The target is a bacterial helix-turn-helix transcriptional regulator, possibly just one domain of it.

Target sequence: MTTNKTVAKGIRDLEDLDAVFEALAHRSRRTILSILLIRGGAMTSRDIADRFSCAWATTSRHLGVLKNAGLVSVELDGREHIYRLNRDRLVTVAGGWIDRFRS

Starting binder sequence: NNNRMVEVIKIDDDGASTKWVPKSDLELLSSDQKGDWALLEFRTKDGEKVLLITPVEEAEKILQ

Co-folded model of the target and the binder:
Amino acid sequence: MTTNKTVAKGIRDLEDLDAVFEALAHRSRRTILSILLIRGGAMTSRDIADRFSCAWATTSRHLGVLKNAGLVSVELDGREHIYRLNRDRLVTVAGGWIDRFRS
Amino acid sequence: NNNRMVEVIKIDDDGASTKWVPKSDLELLSSDQKGDWALLEFRTKDGEKVLLITPVEEAEKILQ
Repeated sequence: MTTNKTVAKGIRDLEDLDAVFEALAHRSRRTILSILLIRGGAMTSRDIADRFSCAWATTSRHLGVLKNAGLVSVELDGREHIYRLNRDRLVTVAGGWIDRFRS
Repeated sequence: NNNRMVEVIKIDDDGASTKWVPKSDLELLSSDQKGDWALLEFRTKDGEKVLLITPVEEAEKILQ
């Protein structure tokens, strides 16, 4: 029986970096993150959709990529989904990698 | 100068893009601020909603 201890931490760190930087490599997704930050860290699906001139399916796909990268979380509050910015993950994963290059 | 061009963000099905719009063509709909960053929402003369995410000092210059 294989346990989680056989999965090297270094491989997970690389996968985290890939997911986070891939999610950041799109203007719409960076704009979503910036809007979430400035609007207090959380927004309903409707609040986010009001900022976009596109179909919700397009917006939802971007939110899905952000969620899968761990940069946003979603929870159901009544009949509305609430999207929350995960600032700590963004700073730790992407910022931590960038910080390796500081003198 | 009232003829100042402002680079704004439009988000549509093709993604986020930027365009230059004369300040005189922008009507402020809302502003939000967190720390040194501002989020401005405008309507253009064509009725289009556009955004500006910029340092507060720059936002103040645009809104004067």

All structures and changes in binding here are computed predictions, and none has been checked by measurement.

Problem: If the A16Q variant were built, would it be expected to bind better than the starting design?

Solution: Most likely, yes. The starting design cannot be placed reliably on the target. With Gln16 in its second strand, the binder lies against the target's Arg27 and hydrogen-bonds to Thr31 and to the backbones of Arg27 and Ser28. The amide side chain plausibly anchors it to this helix. This variant becomes the incumbent, the best design so far.

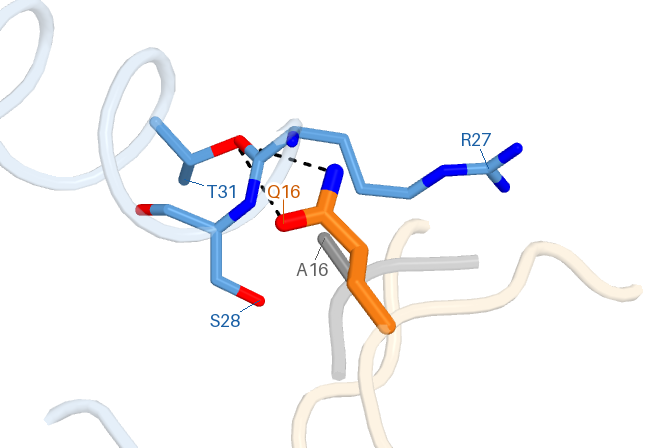
A16Q beside the target's Arg27, Ser28 and Thr31, with the old side chain gray, the new one orange and target residues blue. The close-ups each come from a single predicted structure, whose polar contacts are dashed; a bond that most other predictions lack is treated as absent in the text.

Problem: Compare the E41T variant with the incumbent: which is predicted to bind more tightly?

Solution: The E41T variant, which is carried forward. In the binder's fourth strand, Glu41's salt bridge to the target's Arg51 gives way to a hydrogen bond from Thr41, and binder Lys49 gains a backbone hydrogen bond to target Ser53. The shorter, neutral side chain may let the binder sit more snugly.

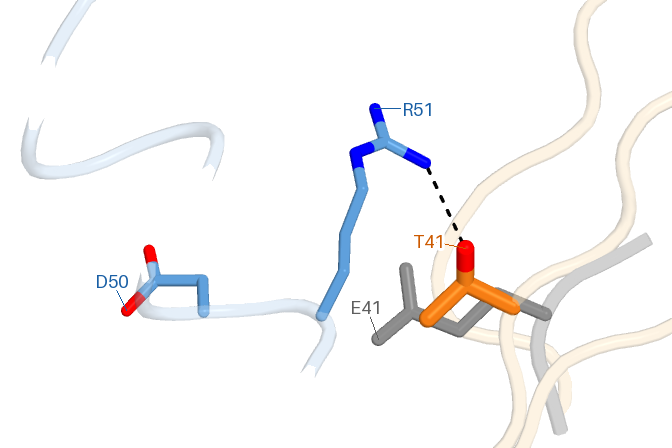
E41T with the target's Asp50 and Arg51.

Problem: How does predicted binding shift, if at all, with D32Y/E48D/L51R?

Solution: It shifts sharply downward, and no reliable bound arrangement remains. In the incumbent, Asp32 in the third strand forms salt bridges with the target's Arg39 and Arg51. In the fifth, Glu48 grazes target Ser53 and Leu51 rests against target Arg51 and Phe52. Removing an acid and adding a base near these arginines probably hurts, though no one substitution can be blamed.

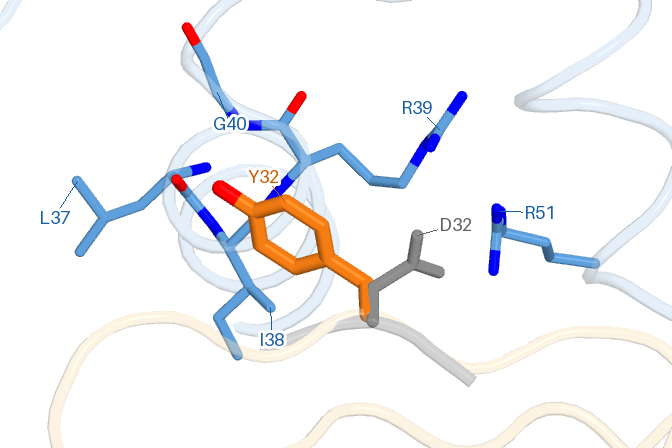
D32Y, with the variant overlaid on the earlier design's pose, near the target's Ile38, Arg39 and Arg51.

Problem: Is the I9L variant predicted to gain or lose affinity?

Solution: It is predicted to lose affinity. Ile9, in the binder's first strand, has no consistent contact with the target, whereas Leu9 reaches target Thr31. That added contact does not explain the loss; perhaps the strand prefers isoleucine, which branches at its beta carbon.

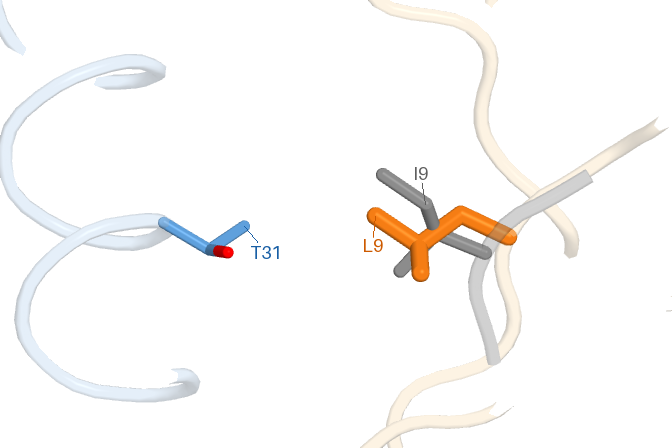
I9L next to the target's Thr31.

Problem: After D32I, how well is this binder expected to bind?

Solution: Probably far less well than before. The binder no longer settles convincingly on the target. Isoleucine cannot replace Asp32's salt bridges to the target's Arg39 and Arg51, and this lone substitution suggests that the interface depends on them.

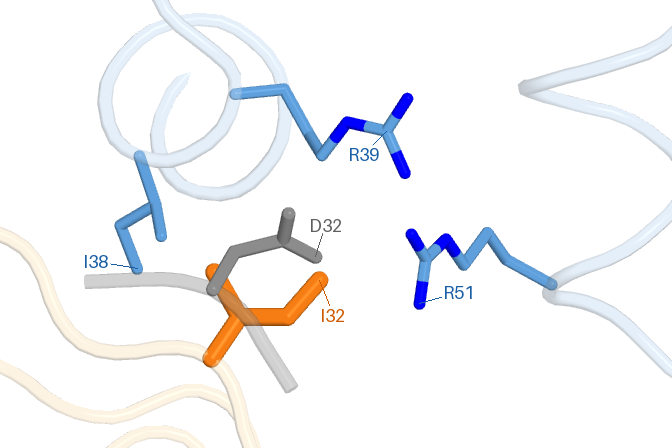
D32I with the target's Ile38, Arg39 and Arg51.

Problem: Does Q33W leave the target more firmly bound in the model?

Solution: No, about as firmly, so the incumbent stays. Gln33, in the binder's third strand, only brushes the target's Ile38, and tryptophan does no more despite its large ring.

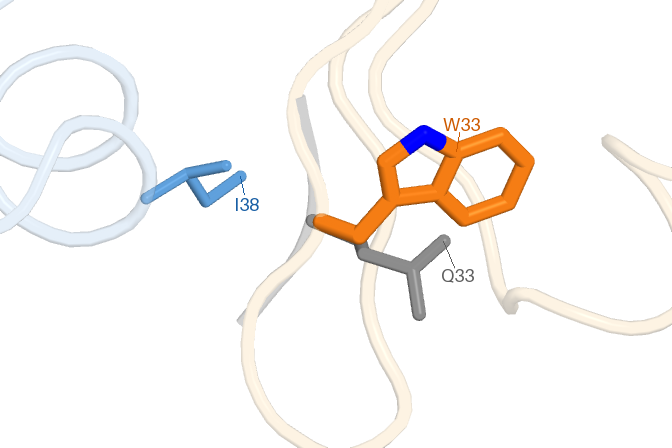
Q33W near the target's Ile38.

Problem: If the L39I variant were built, would it be expected to beat the incumbent?

Solution: Probably not; it would fall short. Leu39, in the binder's fourth strand, lies against the target's Ile35, Ile38 and Arg51, while Ile39 reaches only the isoleucines. Binder Ser30 also loses its hydrogen bond to target Arg51, and binder Lys34 its contact with target Leu37. Moving the branch closer to the backbone seems to disturb the surrounding fit.

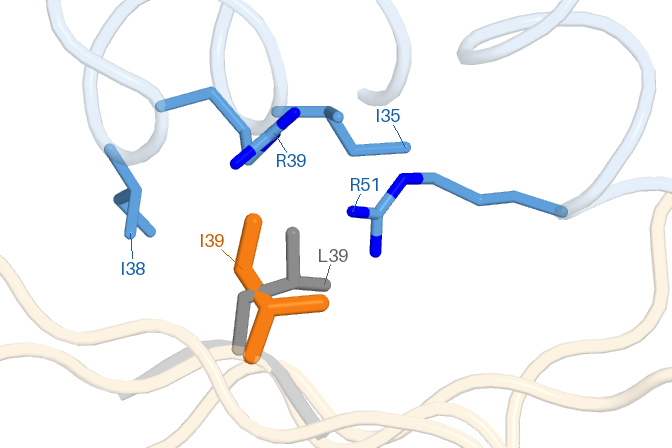
L39I among the target's Ile35, Ile38, Arg39 and Arg51.

Problem: Which is predicted to bind more tightly, the K34N/E48Q variant or the incumbent?

Solution: The variant, which becomes the new incumbent. Lys34, in the binder's third strand, touches the target's Leu37 and Ile38 but sits near the like charge of its Arg87. Asn34 keeps the Ile38 contact and hydrogen-bonds to Leu37's backbone. Binder Gln48 skims target Ser53 just as Glu48 does. Less repulsion and the new bond could explain the gain, but neither substitution is tested alone.

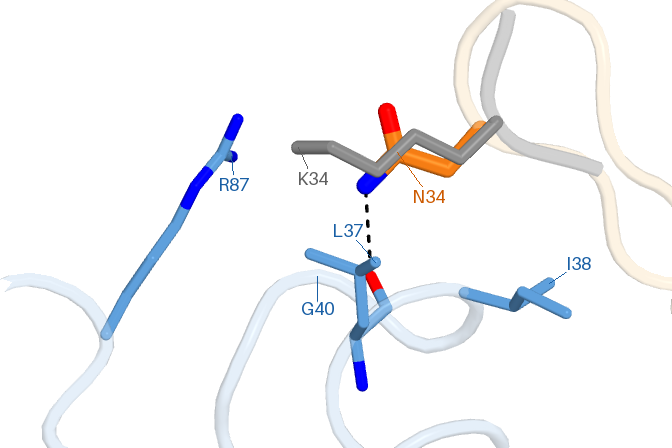
K34N with the target's Leu37, Ile38, Gly40 and Arg87.

Problem: Which way, if any, does L51I move predicted binding?

Solution: It hardly moves, and Leu51 stays. The binder's Ile51 still meets target Arg51 but trades target Phe52 for Ile35, while binder Leu39 picks up target Arg39. One nonpolar contact apparently compensates for another.

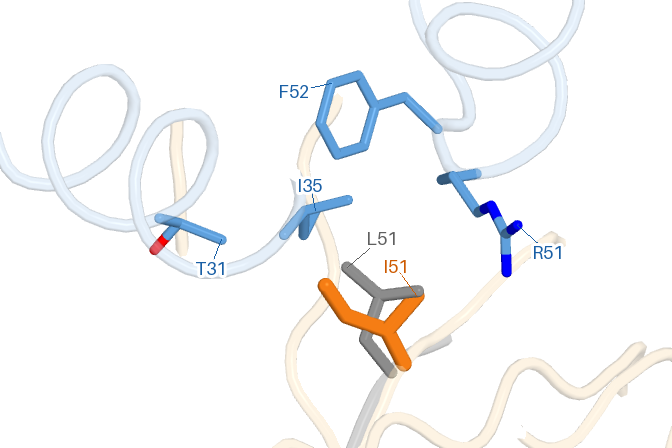
L51I with the target's Ile35, Arg51 and Phe52.

Problem: Assess whether I9L, made in the current incumbent, is expected to gain or lose affinity.

Solution: It is expected to lose affinity. Leu9 again reaches the target's Thr31, which Ile9 does not steadily do, and this time binder Ile11 loses contact with target Ser28. Leucine may be unsettling the first strand.

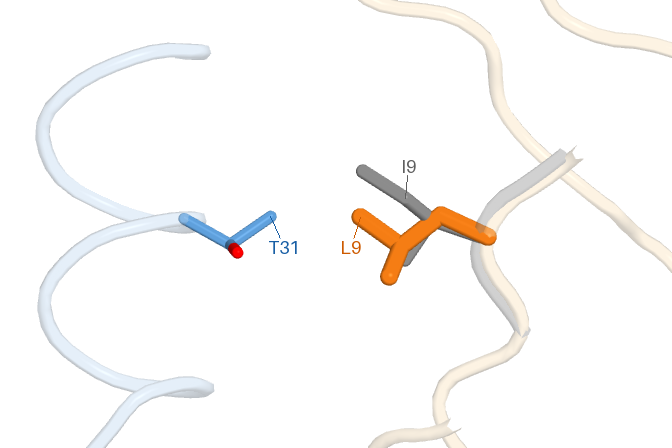
I9L beside the target's Thr31.

Problem: After Q16A, how well is the binder predicted to bind?

Solution: Probably less well than before. Ala16 still touches the target's Arg27 and hydrogen-bonds through its backbone to Arg27 and Ser28, but it cannot bond to Thr31. Binder Leu39 gains contact with target Arg51, and binder Leu51 with target Ile35, yet these seem not to replace glutamine's side-chain bonding.

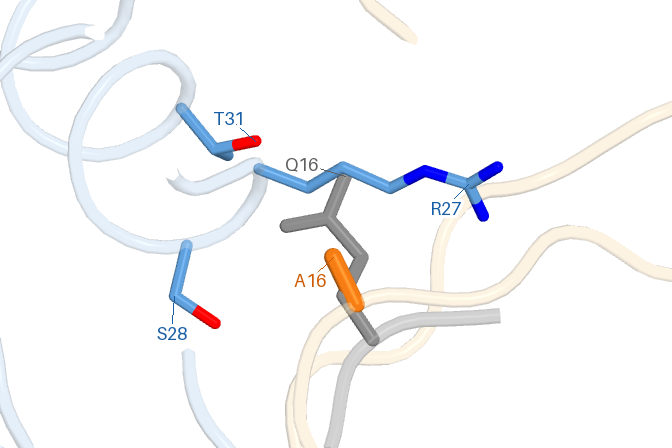
Q16A with the target's Arg27, Ser28 and Thr31.

Problem: Is I11V/S17T/S30D predicted to hold the target more firmly than the incumbent does?

Solution: No, less firmly. In the binder's first strand, Val11 keeps Ile11's contact with target Phe52 and its backbone pairing with Ser53, but no longer reaches Ser28 or Thr31. Binder position 17 makes no lasting contact either way. In the third strand, Ser30's hydrogen bond to target Arg51 becomes a salt bridge from Asp30. Lost packing may outweigh that charge pairing, though the effects are not separated.

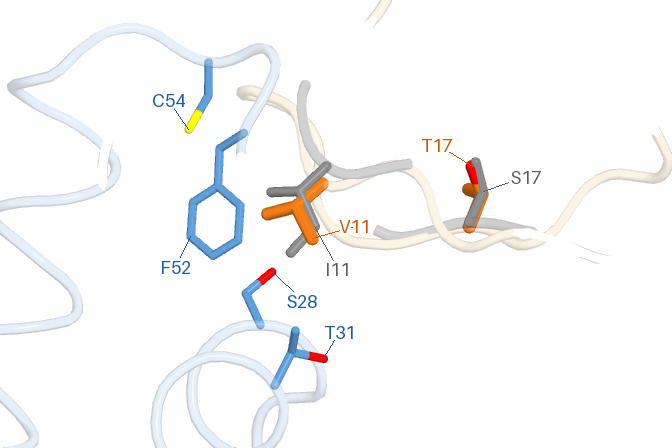
I11V/S17T with the target's Ser28, Thr31, Phe52 and Cys54.

Problem: Would an I11V/L39V/L51M variant be expected to outdo the incumbent?

Solution: Probably not; it would fall far short. The binder's Val11 loses target Ser28 and Thr31, Val39 loses target Ile35, and Lys49 comes away from target Phe52. Binder Met51 adds Ile35 to leucine's contacts with target Arg51 and Phe52. Shrinking two nonpolar side chains together plausibly leaves the interface underfilled.

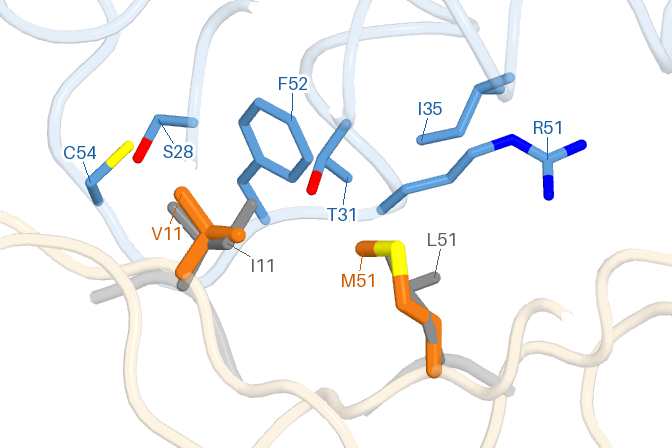
I11V/L51M with the target's Ser28, Thr31, Ile35, Arg51 and Phe52.

Problem: Between the Q33E variant and the incumbent, which has the tighter predicted binding?

Solution: Neither; they look equivalent, and Gln33 stays. Like glutamine, the binder's Glu33 only grazes target Ile38, and its charge finds no partner. As with tryptophan, the position seems too peripheral to matter.

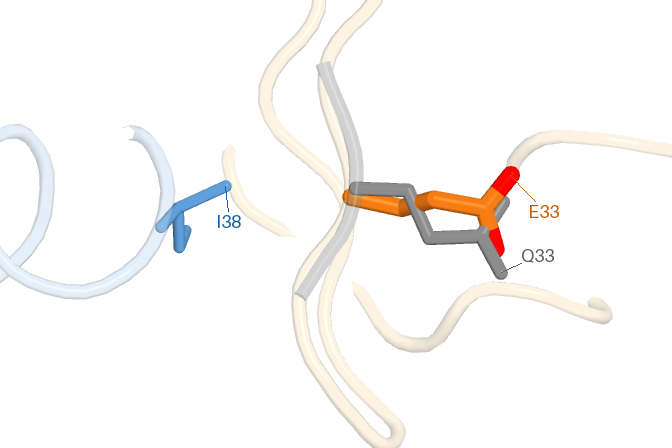
Q33E near the target's Ile38.

Problem: How does predicted binding shift when L39I is made in the current incumbent?

Solution: It shifts steeply downward. Both side chains contact the target's Ile35 and Ile38, but binder Ser30 again loses its hydrogen bond to target Arg51. That recurring loss suggests that leucine's shape supports the neighboring bond, though it may not explain so large a drop.

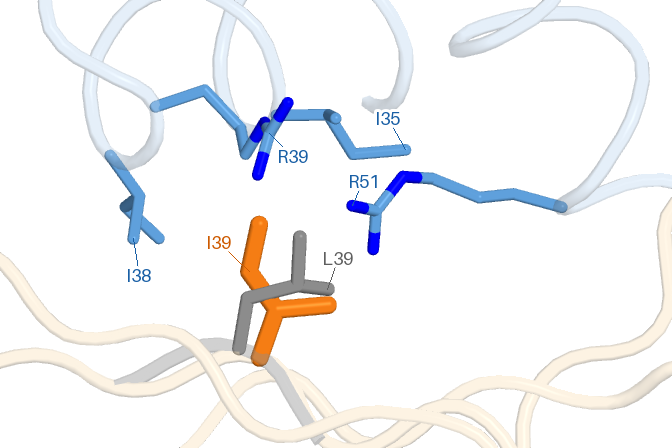
L39I with the target's Ile35, Ile38, Arg39 and Arg51.

Problem: Is I11V/D32E/K49R predicted to raise or lower affinity?

Solution: It is predicted to lower it greatly. The binder's Val11 gives up target Ser28 and Thr31. Glu32 still touches target Arg39 but forms a salt bridge only with Arg51. Binder Arg49 keeps lysine's hydrogen bonds to target Asp50 and Ser53 but loses Phe52. Each conservative substitution sheds something, and the losses may add up.

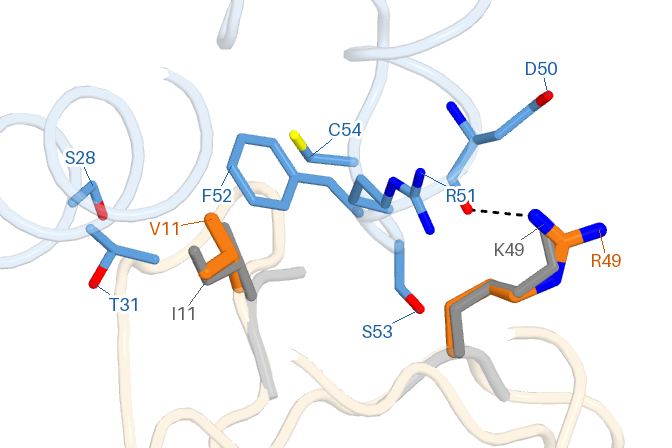
I11V/K49R with the target's Ser28, Thr31, Asp50, Phe52 and Ser53.

Problem: After D32P/A38M/L39A, how well is the binder predicted to bind?

Solution: Far less well, with no dependable placement on the target. The variant removes Asp32's salt bridges and the Leu39 side chain that covers target Ile35 and Ile38. It also enlarges binder Ala38, which only brushes target Ile38. Proline may distort the strand too, but the causes cannot be disentangled.

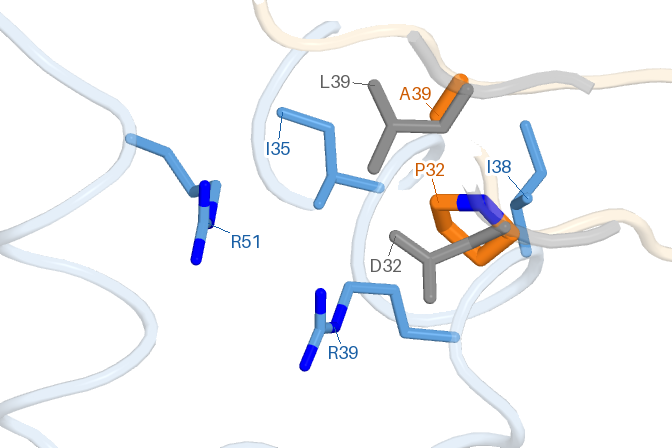
D32P/L39A with the target's Ile35, Ile38, Arg39 and Arg51.

Problem: Does K10L/W37L/L51V leave the target more firmly bound in the model?

Solution: Yes, more firmly, and all three substitutions are kept. The binder's Leu10 lightly touches target Ser53, where Lys10 has no steady contact. Its Leu37 retains tryptophan's contact with target Ile38, and its Val51 keeps target Arg51 while losing Phe52. Elsewhere, binder Ile11 gains a backbone hydrogen bond to target Cys54, binder Leu39 reaches target Arg39, and binder Ile53 meets target Ile38. Smaller side chains may allow a closer approach, but no single substitution can be credited.

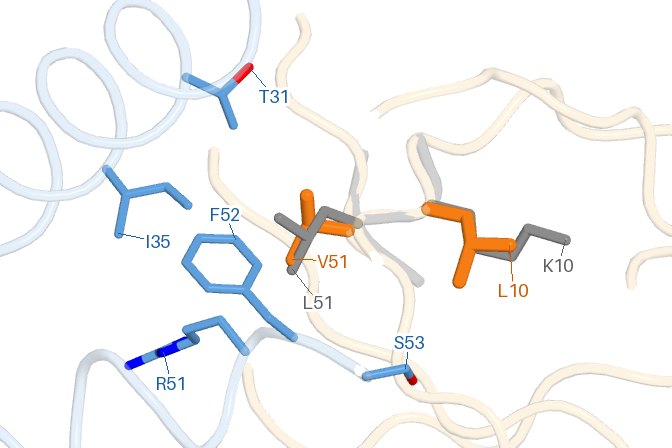
K10L/L51V with the target's Thr31, Ile35, Arg51, Phe52 and Ser53.

This last variant is the best overall. It carries K10L/A16Q/K34N/W37L/E41T/E48Q/L51V, has a confidently modelled interface, and is predicted to bind far better than the starting design.

Final binder sequence: NNNRMVEVILIDDDGQSTKWVPKSDLELLSSDQNGDLALLTFRTKDGQKVVLITPVEEAEKILQ

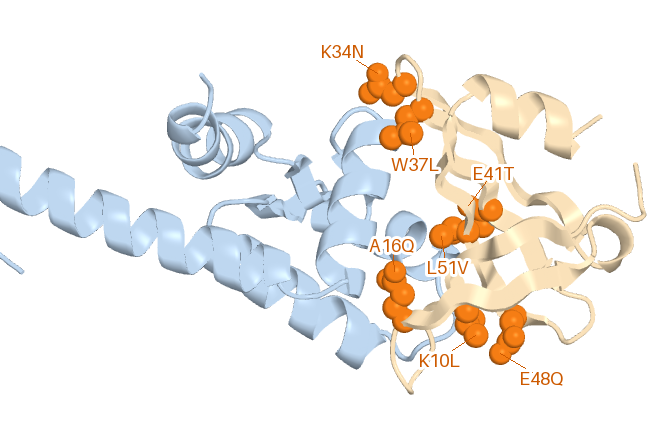
The final complex, with the target pale blue, the binder pale orange and side chains that differ from the start as orange spheres.

The predictions favor a binder that meets the target's Arg39 and Arg51 with aspartate at position 32, supported at Arg51 by hydrogen bonds from Ser30 and Thr41. Over the target's Ile35 and Ile38, they favor nonpolar side chains, especially the binder's Leu39, with Leu37 and Ile53 alongside. Gln16 supplies hydrogen bonds to the target helix bearing Ser28 and Thr31, and neutral Asn34 appears to suit the edge near target Arg87. Along the target's Phe52 to Ala55 loop, the binder's Ile11 and Lys49 provide packing and backbone hydrogen bonds, with Asp12 and Asp13 extending the contact.

Binder position 33 tolerates very different side chains, and position 51 accepts leucine, isoleucine or, in the final combination, valine. The predictions argue against replacing Asp32, returning Gln16 to alanine, or exchanging leucine and isoleucine at position 9 or 39. Every variant with Val11 also fares worse, though always alongside other substitutions, so the fuller isoleucine is the safer choice.